Client: The target is probable T4-type lysozyme 2 from Dictyostelium discoideum: MVSSLKDMLKYDEGEKLEMYKDTEGNYTIGIGHLITKNKDKNEAIKILEGEIGHTVKLNSKKEPEISSSESESLFEKDKSVAINSIENSSTLSTIYNNLDSNRKMALANMVFQMGASNVSKFKKSLKLIEEKKWAEAAIELKNSTWNTQTPKRSNRVISVFETGTLKEYK

The starting nanobody is: QWQLVESGGGLVQAGGSLRLSCTASGFTLSVYNMGWYRQTAGNEREWVAFISSFGNANYADSVKGRFTISRDNAKNTVYLQMNSLKPEDTAVYYCATKNRRPGGDDSWGQGTPVTVSS

In silico complex, binder last:
Amino acid sequence: MVSSLKDMLKYDEGEKLEMYKDTEGNYTIGIGHLITKNKDKNEAIKILEGEIGHTVKLNSKKEPEISSSESESLFEKDKSVAINSIENSSTLSTIYNNLDSNRKMALANMVFQMGASNVSKFKKSLKLIEEKKWAEAAIELKNSTWNTQTPKRSNRVISVFETGTLKEYK
Amino acid sequence: QWQLVESGGGLVQAGGSLRLSCTASGFTLSVYNMGWYRQTAGNEREWVAFISSFGNANYADSVKGRFTISRDNAKNTVYLQMNSLKPEDTAVYYCATKNRRPGGDDSWGQGTPVTVSS
Repeated sequence: MVSSLKDMLKYDEGEKLEMYKDTEGNYTIGIGHLITKNKDKNEAIKILEGEIGHTVKLNSKKEPEISSSESESLFEKDKSVAINSIENSSTLSTIYNNLDSNRKMALANMVFQMGASNVSKFKKSLKLIEEKKWAEAAIELKNSTWNTQTPKRSNRVISVFETGTLKEYK
Repeated sequence: QWQLVESGGGLVQAGGSLRLSCTASGFTLSVYNMGWYRQTAGNEREWVAFISSFGNANYADSVKGRFTISRDNAKNTVYLQMNSLKPEDTAVYYCATKNRRPGGDDSWGQGTPVTVSS
């Protein structure tokens, strides 16, 4: 059973220890960790080497590879950045701090996926969340490009806002 | 609320040195990976240097050995020491927080112009 923000995000993001291109063609590794939006593979490798502190190992397919512990280290920093961005957001910080623990995780999941700036644009949904109008918030959150583009993930997160439980994270 | 402000640019003769600074306000730099980029007219921004939140640095081949990136978390500041400057280094230099997530935000400064005369 998922009971932490880490487990929730690993469920939603998956994990790949080999460097790959995400759906926008960006170099990515680990648990949805963005290396760079630049399309230069050599730059991506140099940035990754800086993040892990040593020369990147190439696997038999000539793709950069990291260990599970390196993936975990990148993820913990990425999680810290997401939480820090919520706490530093004038729009999100008060809403976040007044949520129950499960709904805190749901808001943090959205910020991890989209960034605090994009989540802050959900003004009608955020007002409903602040007012704890959970059913109305769920309906409004589904009326979004976020839900259209990533419906399975967003429906899991919206279920947490609606129900206050992580029941969709089995 | 989040701002990055570059400073230290200017006009310098080839072979000279400049030190650029990038100071953050409204957030704490220590958890962020940071980069320096440069842009000439009509071109995309070119990556110059990177420093991780752990303090590990890397550089583009064109500047390796001449430029040094560093961070001072107590001053909420990242530096780019540029030595042995060439006319080809003429550009507007930007610092940025590098987003660790595909959907997350990068923060960019407004840039500081550097002109290297021959």

Consultant: All structures and binding effects here are computed predictions, with no experimental test behind them.

Client: The first candidate changes binder Asn58 to Ala in CDR2 and Arg100 to Thr in CDR3. What happens?

Consultant: Neither original residue has reliable contacts, since the starting nanobody cannot be confidently placed on the target. The pair brings a large predicted gain and becomes the running best. Ala58 rests against target Lys46, while Thr100 meets target His33, hydrogen-bonds to Asp78 and pairs backbones with Leu34. Smaller side chains may let the surfaces meet, but neither change can be credited alone.

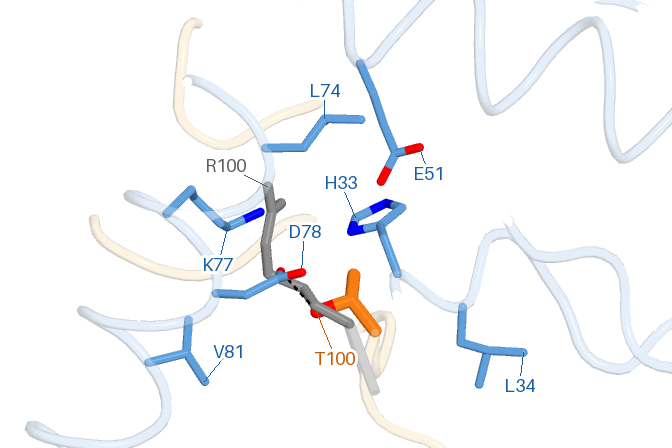
Binder Arg100 to Thr near target His33, Leu34 and Asp78, with the old side chain gray, the new one orange and target residues blue. In every panel, a dashed line is a polar contact in that particular model; the text follows the consensus of the predictions, so the two can differ.

Client: What about binder Thr100 to Asp, replacing that hydrogen-bond partner of target Asp78?

Consultant: Computed binding is about level, so Thr100 stays. Aspartate keeps the backbone bond but puts negative charge near target Glu51 and Asp78. New hydrogen bonds elsewhere, including binder Lys98 to target His33, may offset the repulsion.

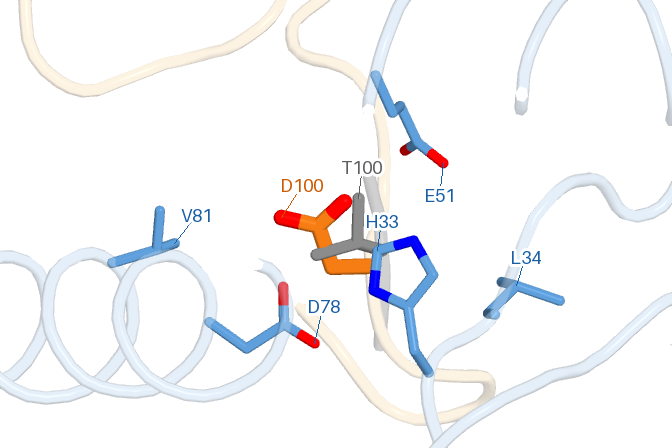
Binder Thr100 to Asp, with target His33, Leu34, Glu51 and Asp78.

Client: In CDR1, binder Asn33 hydrogen-bonds to target Glu51 and Lys77. How does Asn33 to Asp fare?

Consultant: This candidate is expected to be a stronger binder and becomes the running best. Asp33 forms a salt bridge with target Lys77, and binder Lys98 gains one with target Glu51. These charge pairs probably outweigh having Asp33 near the similarly negative Glu51.

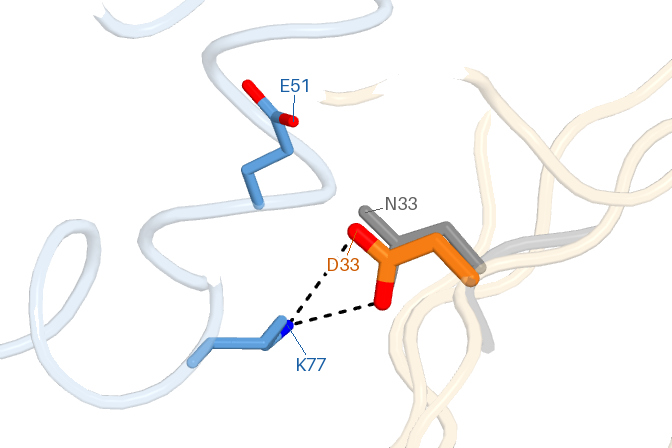
Binder Asn33 to Asp, with target Glu51 and Lys77.

Client: Binder Thr100 now lies against target Asp78 and still bonds to Leu34's backbone. And Thr100 to Ser?

Consultant: Predicted binding hardly moves, and threonine is kept. Serine preserves the backbone bond and hydrogen-bonds to target Asp78, but other CDR3 contacts disappear, perhaps cancelling any benefit.

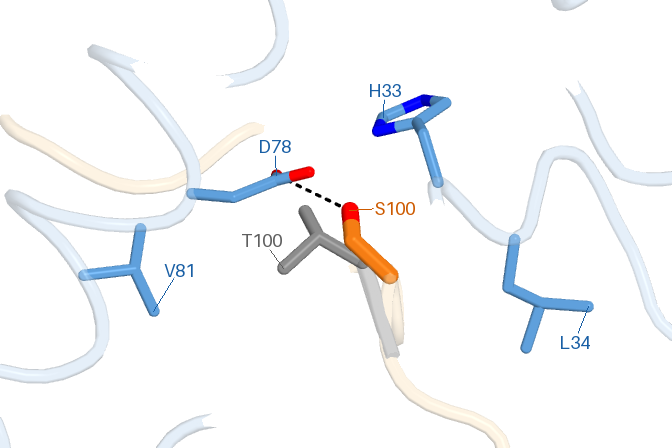
Binder Thr100 to Ser, with target His33, Leu34, Asp78 and Val81.

Client: Suppose binder Asn99 to Ala comes with Arg101 to Gly?

Consultant: Asn99 only grazes target Leu34 and Lys37. Arg101 forms a salt bridge with target Glu13 and lies against Gly32 and Phe112, hydrogen-bonding to both backbones. The result is a slight predicted loss, so neither change is kept. Both replacements make only faint contact. Removing arginine is the likely cost, perhaps softened by binder Pro102 settling against target Glu13 and Phe112.

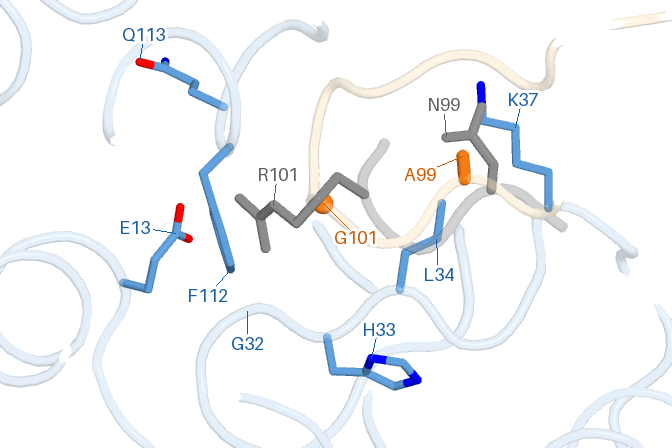
Binder Asn99 to Ala and Arg101 to Gly, with target Glu13, Gly32, Leu34 and Phe112.

Client: Binder Tyr59 just brushes target Lys46. What does Tyr59 to Gln do?

Consultant: Computed binding goes down slightly, and tyrosine stays. Glutamine brushes the same lysine, while binder Ser53 loses a hydrogen bond to target Lys77. The effect may be indirect, as the local contacts do not explain it.

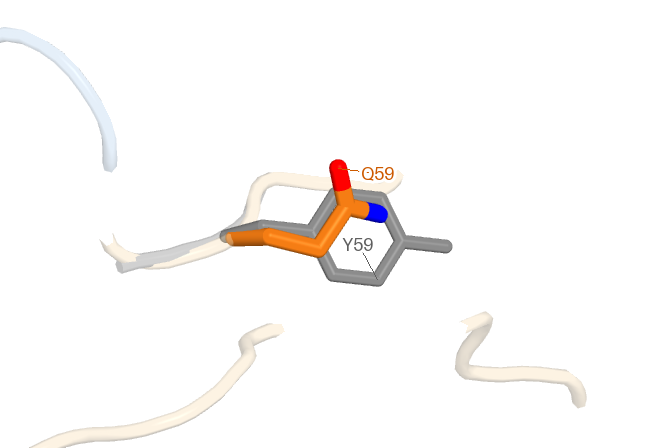
Binder Tyr59 to Gln, with no target residue near enough to draw.

Client: How about binder Gly103 to Leu together with Asp105 to Glu?

Consultant: Gly103 skims the target around Met114, while Asp105 contacts target Gly115 and hydrogen-bonds to the backbones of Ala116 and Ser117. This candidate is expected to be a slightly weaker binder, so the running best stands. Leu103 reaches target Met114, but Glu105 gives up the aspartate's bonds, and binder Thr100 loses its backbone bond to target Leu34. The added bulk may shift the loop.

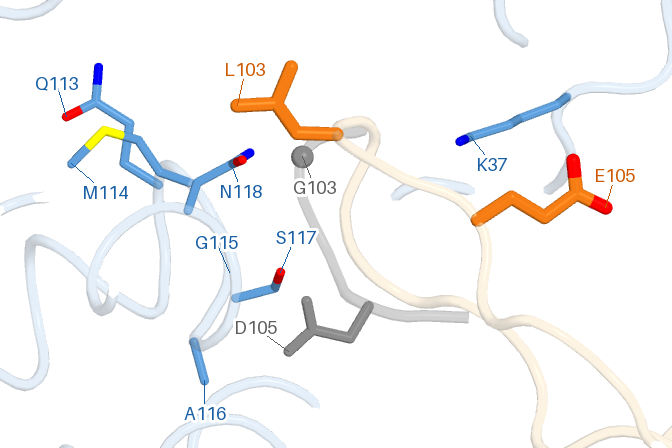
Binder Gly103 to Leu and Asp105 to Glu, with target Lys37, Met114, Ala116 and Ser117.

Client: Binder Ala58 sits against target Lys46. What follows from Ala58 to Phe?

Consultant: A large predicted loss, so alanine remains. The nanobody no longer has a dependable placement on the target. Probably the ring cannot fit where the surfaces approach closely, which would also agree with the uncertain placement of the starting design, carrying Asn58.

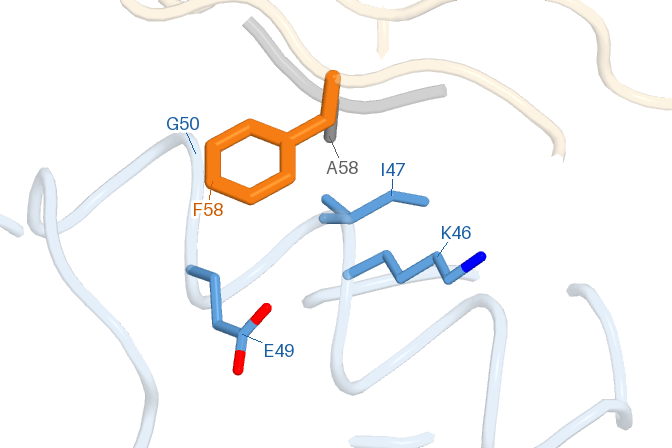
Binder Ala58 to Phe, with target Lys46, Ile47, Glu49 and Gly50.

Client: And binder Thr100 to Asn, where threonine touches target Asp78 and bonds to Leu34's backbone?

Consultant: Computed binding goes up, making this the running best. Asn100 retains the backbone bond, fits against target His33 and Asp78, and hydrogen-bonds to Asp78. Serine also offers that hydrogen bond and aspartate that packing, so the advantage may come from a neutral amide providing both.

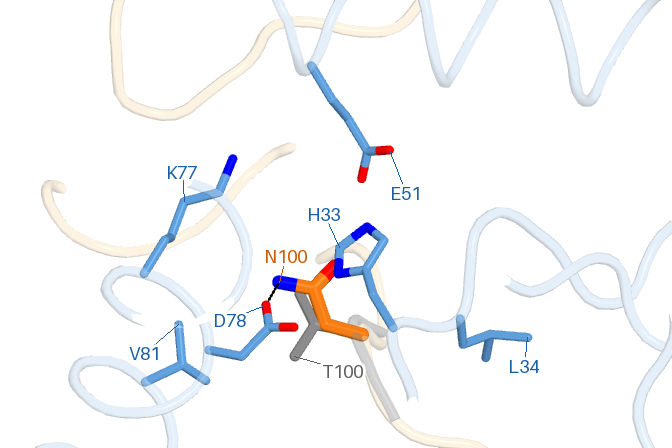
Binder Thr100 to Asn, with target His33, Leu34 and Asp78.

Client: In this running best, binder Leu29 and Asp105 lack consistent target contacts. What about Leu29 to Phe with Asp105 to Glu?

Consultant: Predicted binding is essentially unchanged, and neither is carried forward. Phe29 finds no stable partner, while Glu105 hydrogen-bonds to target Ser117. Binder Arg101 loses its bonds to target Glu13 and Gly32, so contacts gained and lost may balance.

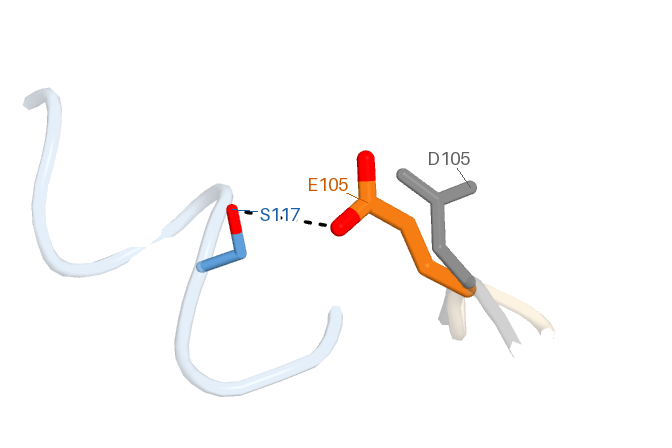
Binder Asp105 to Glu, with target Ser117.

Client: What comes of binder Tyr32 to His plus Arg101 to Ile?

Consultant: Tyr32 leans on target Val81 and hydrogen-bonds to Asn84, and Arg101 engages target Glu13, Gly32 and Phe112. Together the changes give a predicted loss and are dropped. His32 scarcely reaches tyrosine's partners. Ile101 contacts target Asp78 and Phe112, but its hydrocarbon side chain cannot supply arginine's polar bonds. Either change could be responsible.

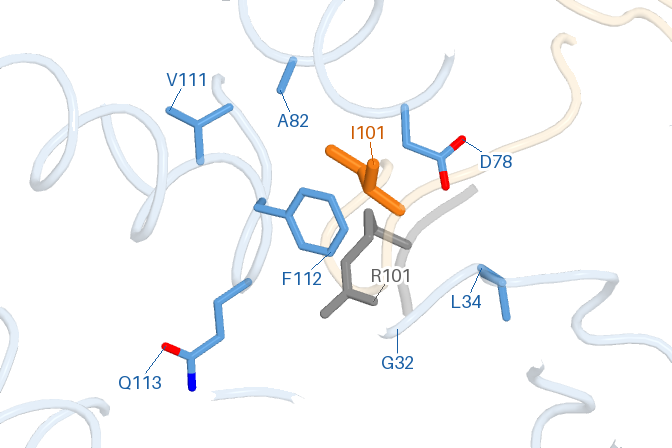
Binder Arg101 to Ile, with target Gly32, Asp78 and Phe112.

Client: Binder Gly104 makes only glancing contact with target Met114 and Gly115. How does Gly104 to Met compare?

Consultant: Computed binding holds roughly steady, so glycine stays. Methionine lies against target Val81, and a few contacts appear elsewhere. Why these additions bring no advantage is unclear.

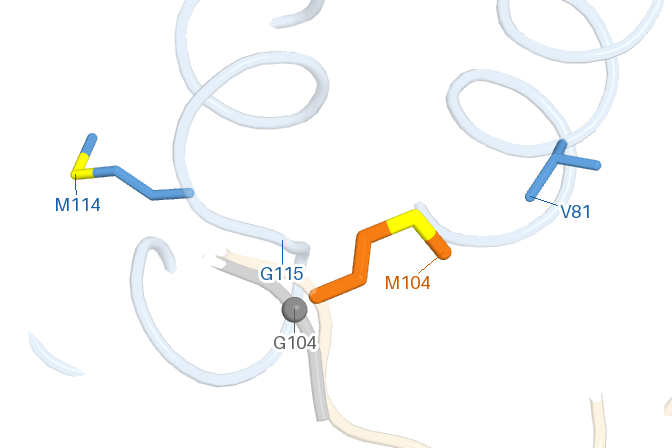
Binder Gly104 to Met, with target Val81, Met114 and Gly115.

Client: What if binder Asn99 to Ala is paired with Asn100 to Thr?

Consultant: Asn99 skims target Leu34 and Lys37, while Asn100 engages target His33, Leu34 and Asp78. There is no clear predicted gain or loss, and both asparagines remain. Ala99 makes little contact. Thr100 keeps the backbone bond and touches target Asp78 and Val81, while binder Pro102 gains contact with target Leu34. Since threonine alone trails asparagine, Ala99 may compensate by letting the loop adjust.

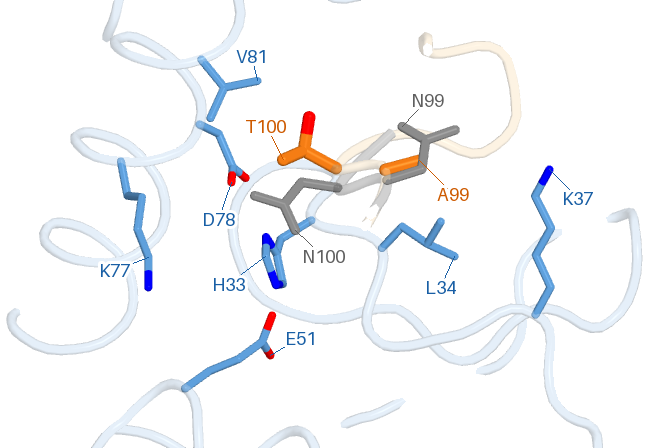
Binder Asn99 to Ala and Asn100 to Thr, with target His33, Leu34, Asp78 and Val81.

Client: And binder Arg101 to Ser alone, at the contact with target Glu13, Gly32 and Phe112?

Consultant: That candidate is expected to be a weaker binder, so arginine stays. Serine hydrogen-bonds to the backbones of target Val111 and Phe112 but lacks the salt bridge and packing. Arginine's combination of reach and polar groups probably suits this site.

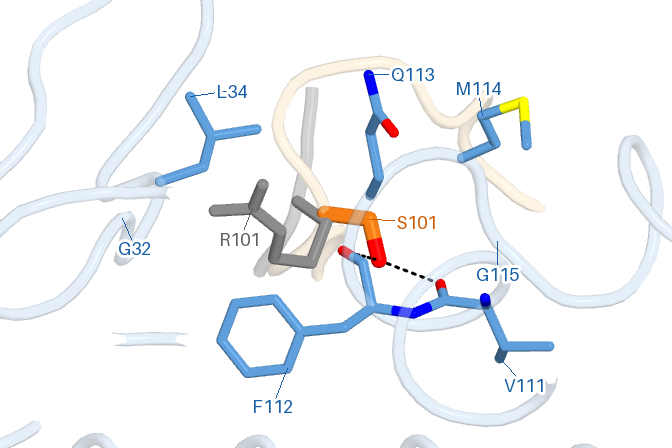
Binder Arg101 to Ser, with target Gly32, Val111 and Phe112.

Client: Which design comes out best overall?

Consultant: The one carrying binder Asn33 to Asp, Asn58 to Ala and Arg100 to Asn: QWQLVESGGGLVQAGGSLRLSCTASGFTLSVYDMGWYRQTAGNEREWVAFISSFGNAAYADSVKGRFTISRDNAKNTVYLQMNSLKPEDTAVYYCATKNNRPGGDDSWGQGTPVTVSS

It is expected to be a far stronger binder than the start, though confidence in its modeled interface is moderate.

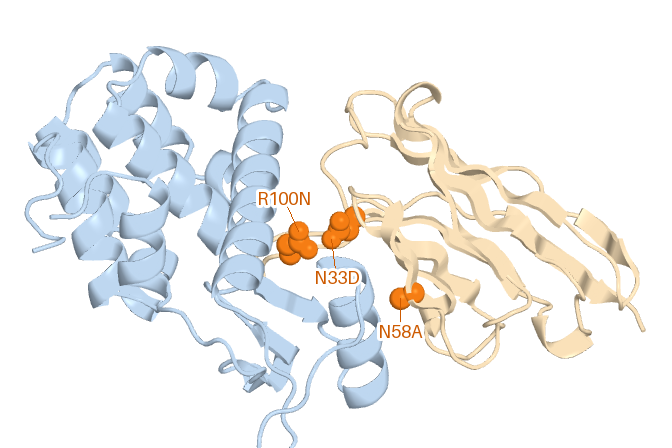
The final complex, with the target pale blue, the binder pale orange and side chains that differ from the start as orange spheres.

Client: So what does this target want from a binder?

Consultant: The predictions favor complementary charges: binder Asp33, Asp61 and Lys98 opposite target Lys77, Lys46 and Glu51, respectively. They favor a small residue, alanine, at binder position 58. Nearby, binder aromatics Trp47 and Phe50 cover the target helix around Ile47, and binder Tyr32 meets target Val81 and Asn84, though none of these three is varied alone.

In CDR3, the predictions prefer a neutral polar residue at 100, especially asparagine, bonding to target Asp78 and the Leu34 backbone. At binder position 101 they prefer arginine, reaching target Glu13, Gly32 and Phe112, although its salt bridge can be traded for other contacts.

They argue against a bulky ring at binder position 58 and short or purely hydrophobic side chains at 101. Enlarging binder residues 103 to 105 brings no predicted gain in these candidates, even when it adds contacts.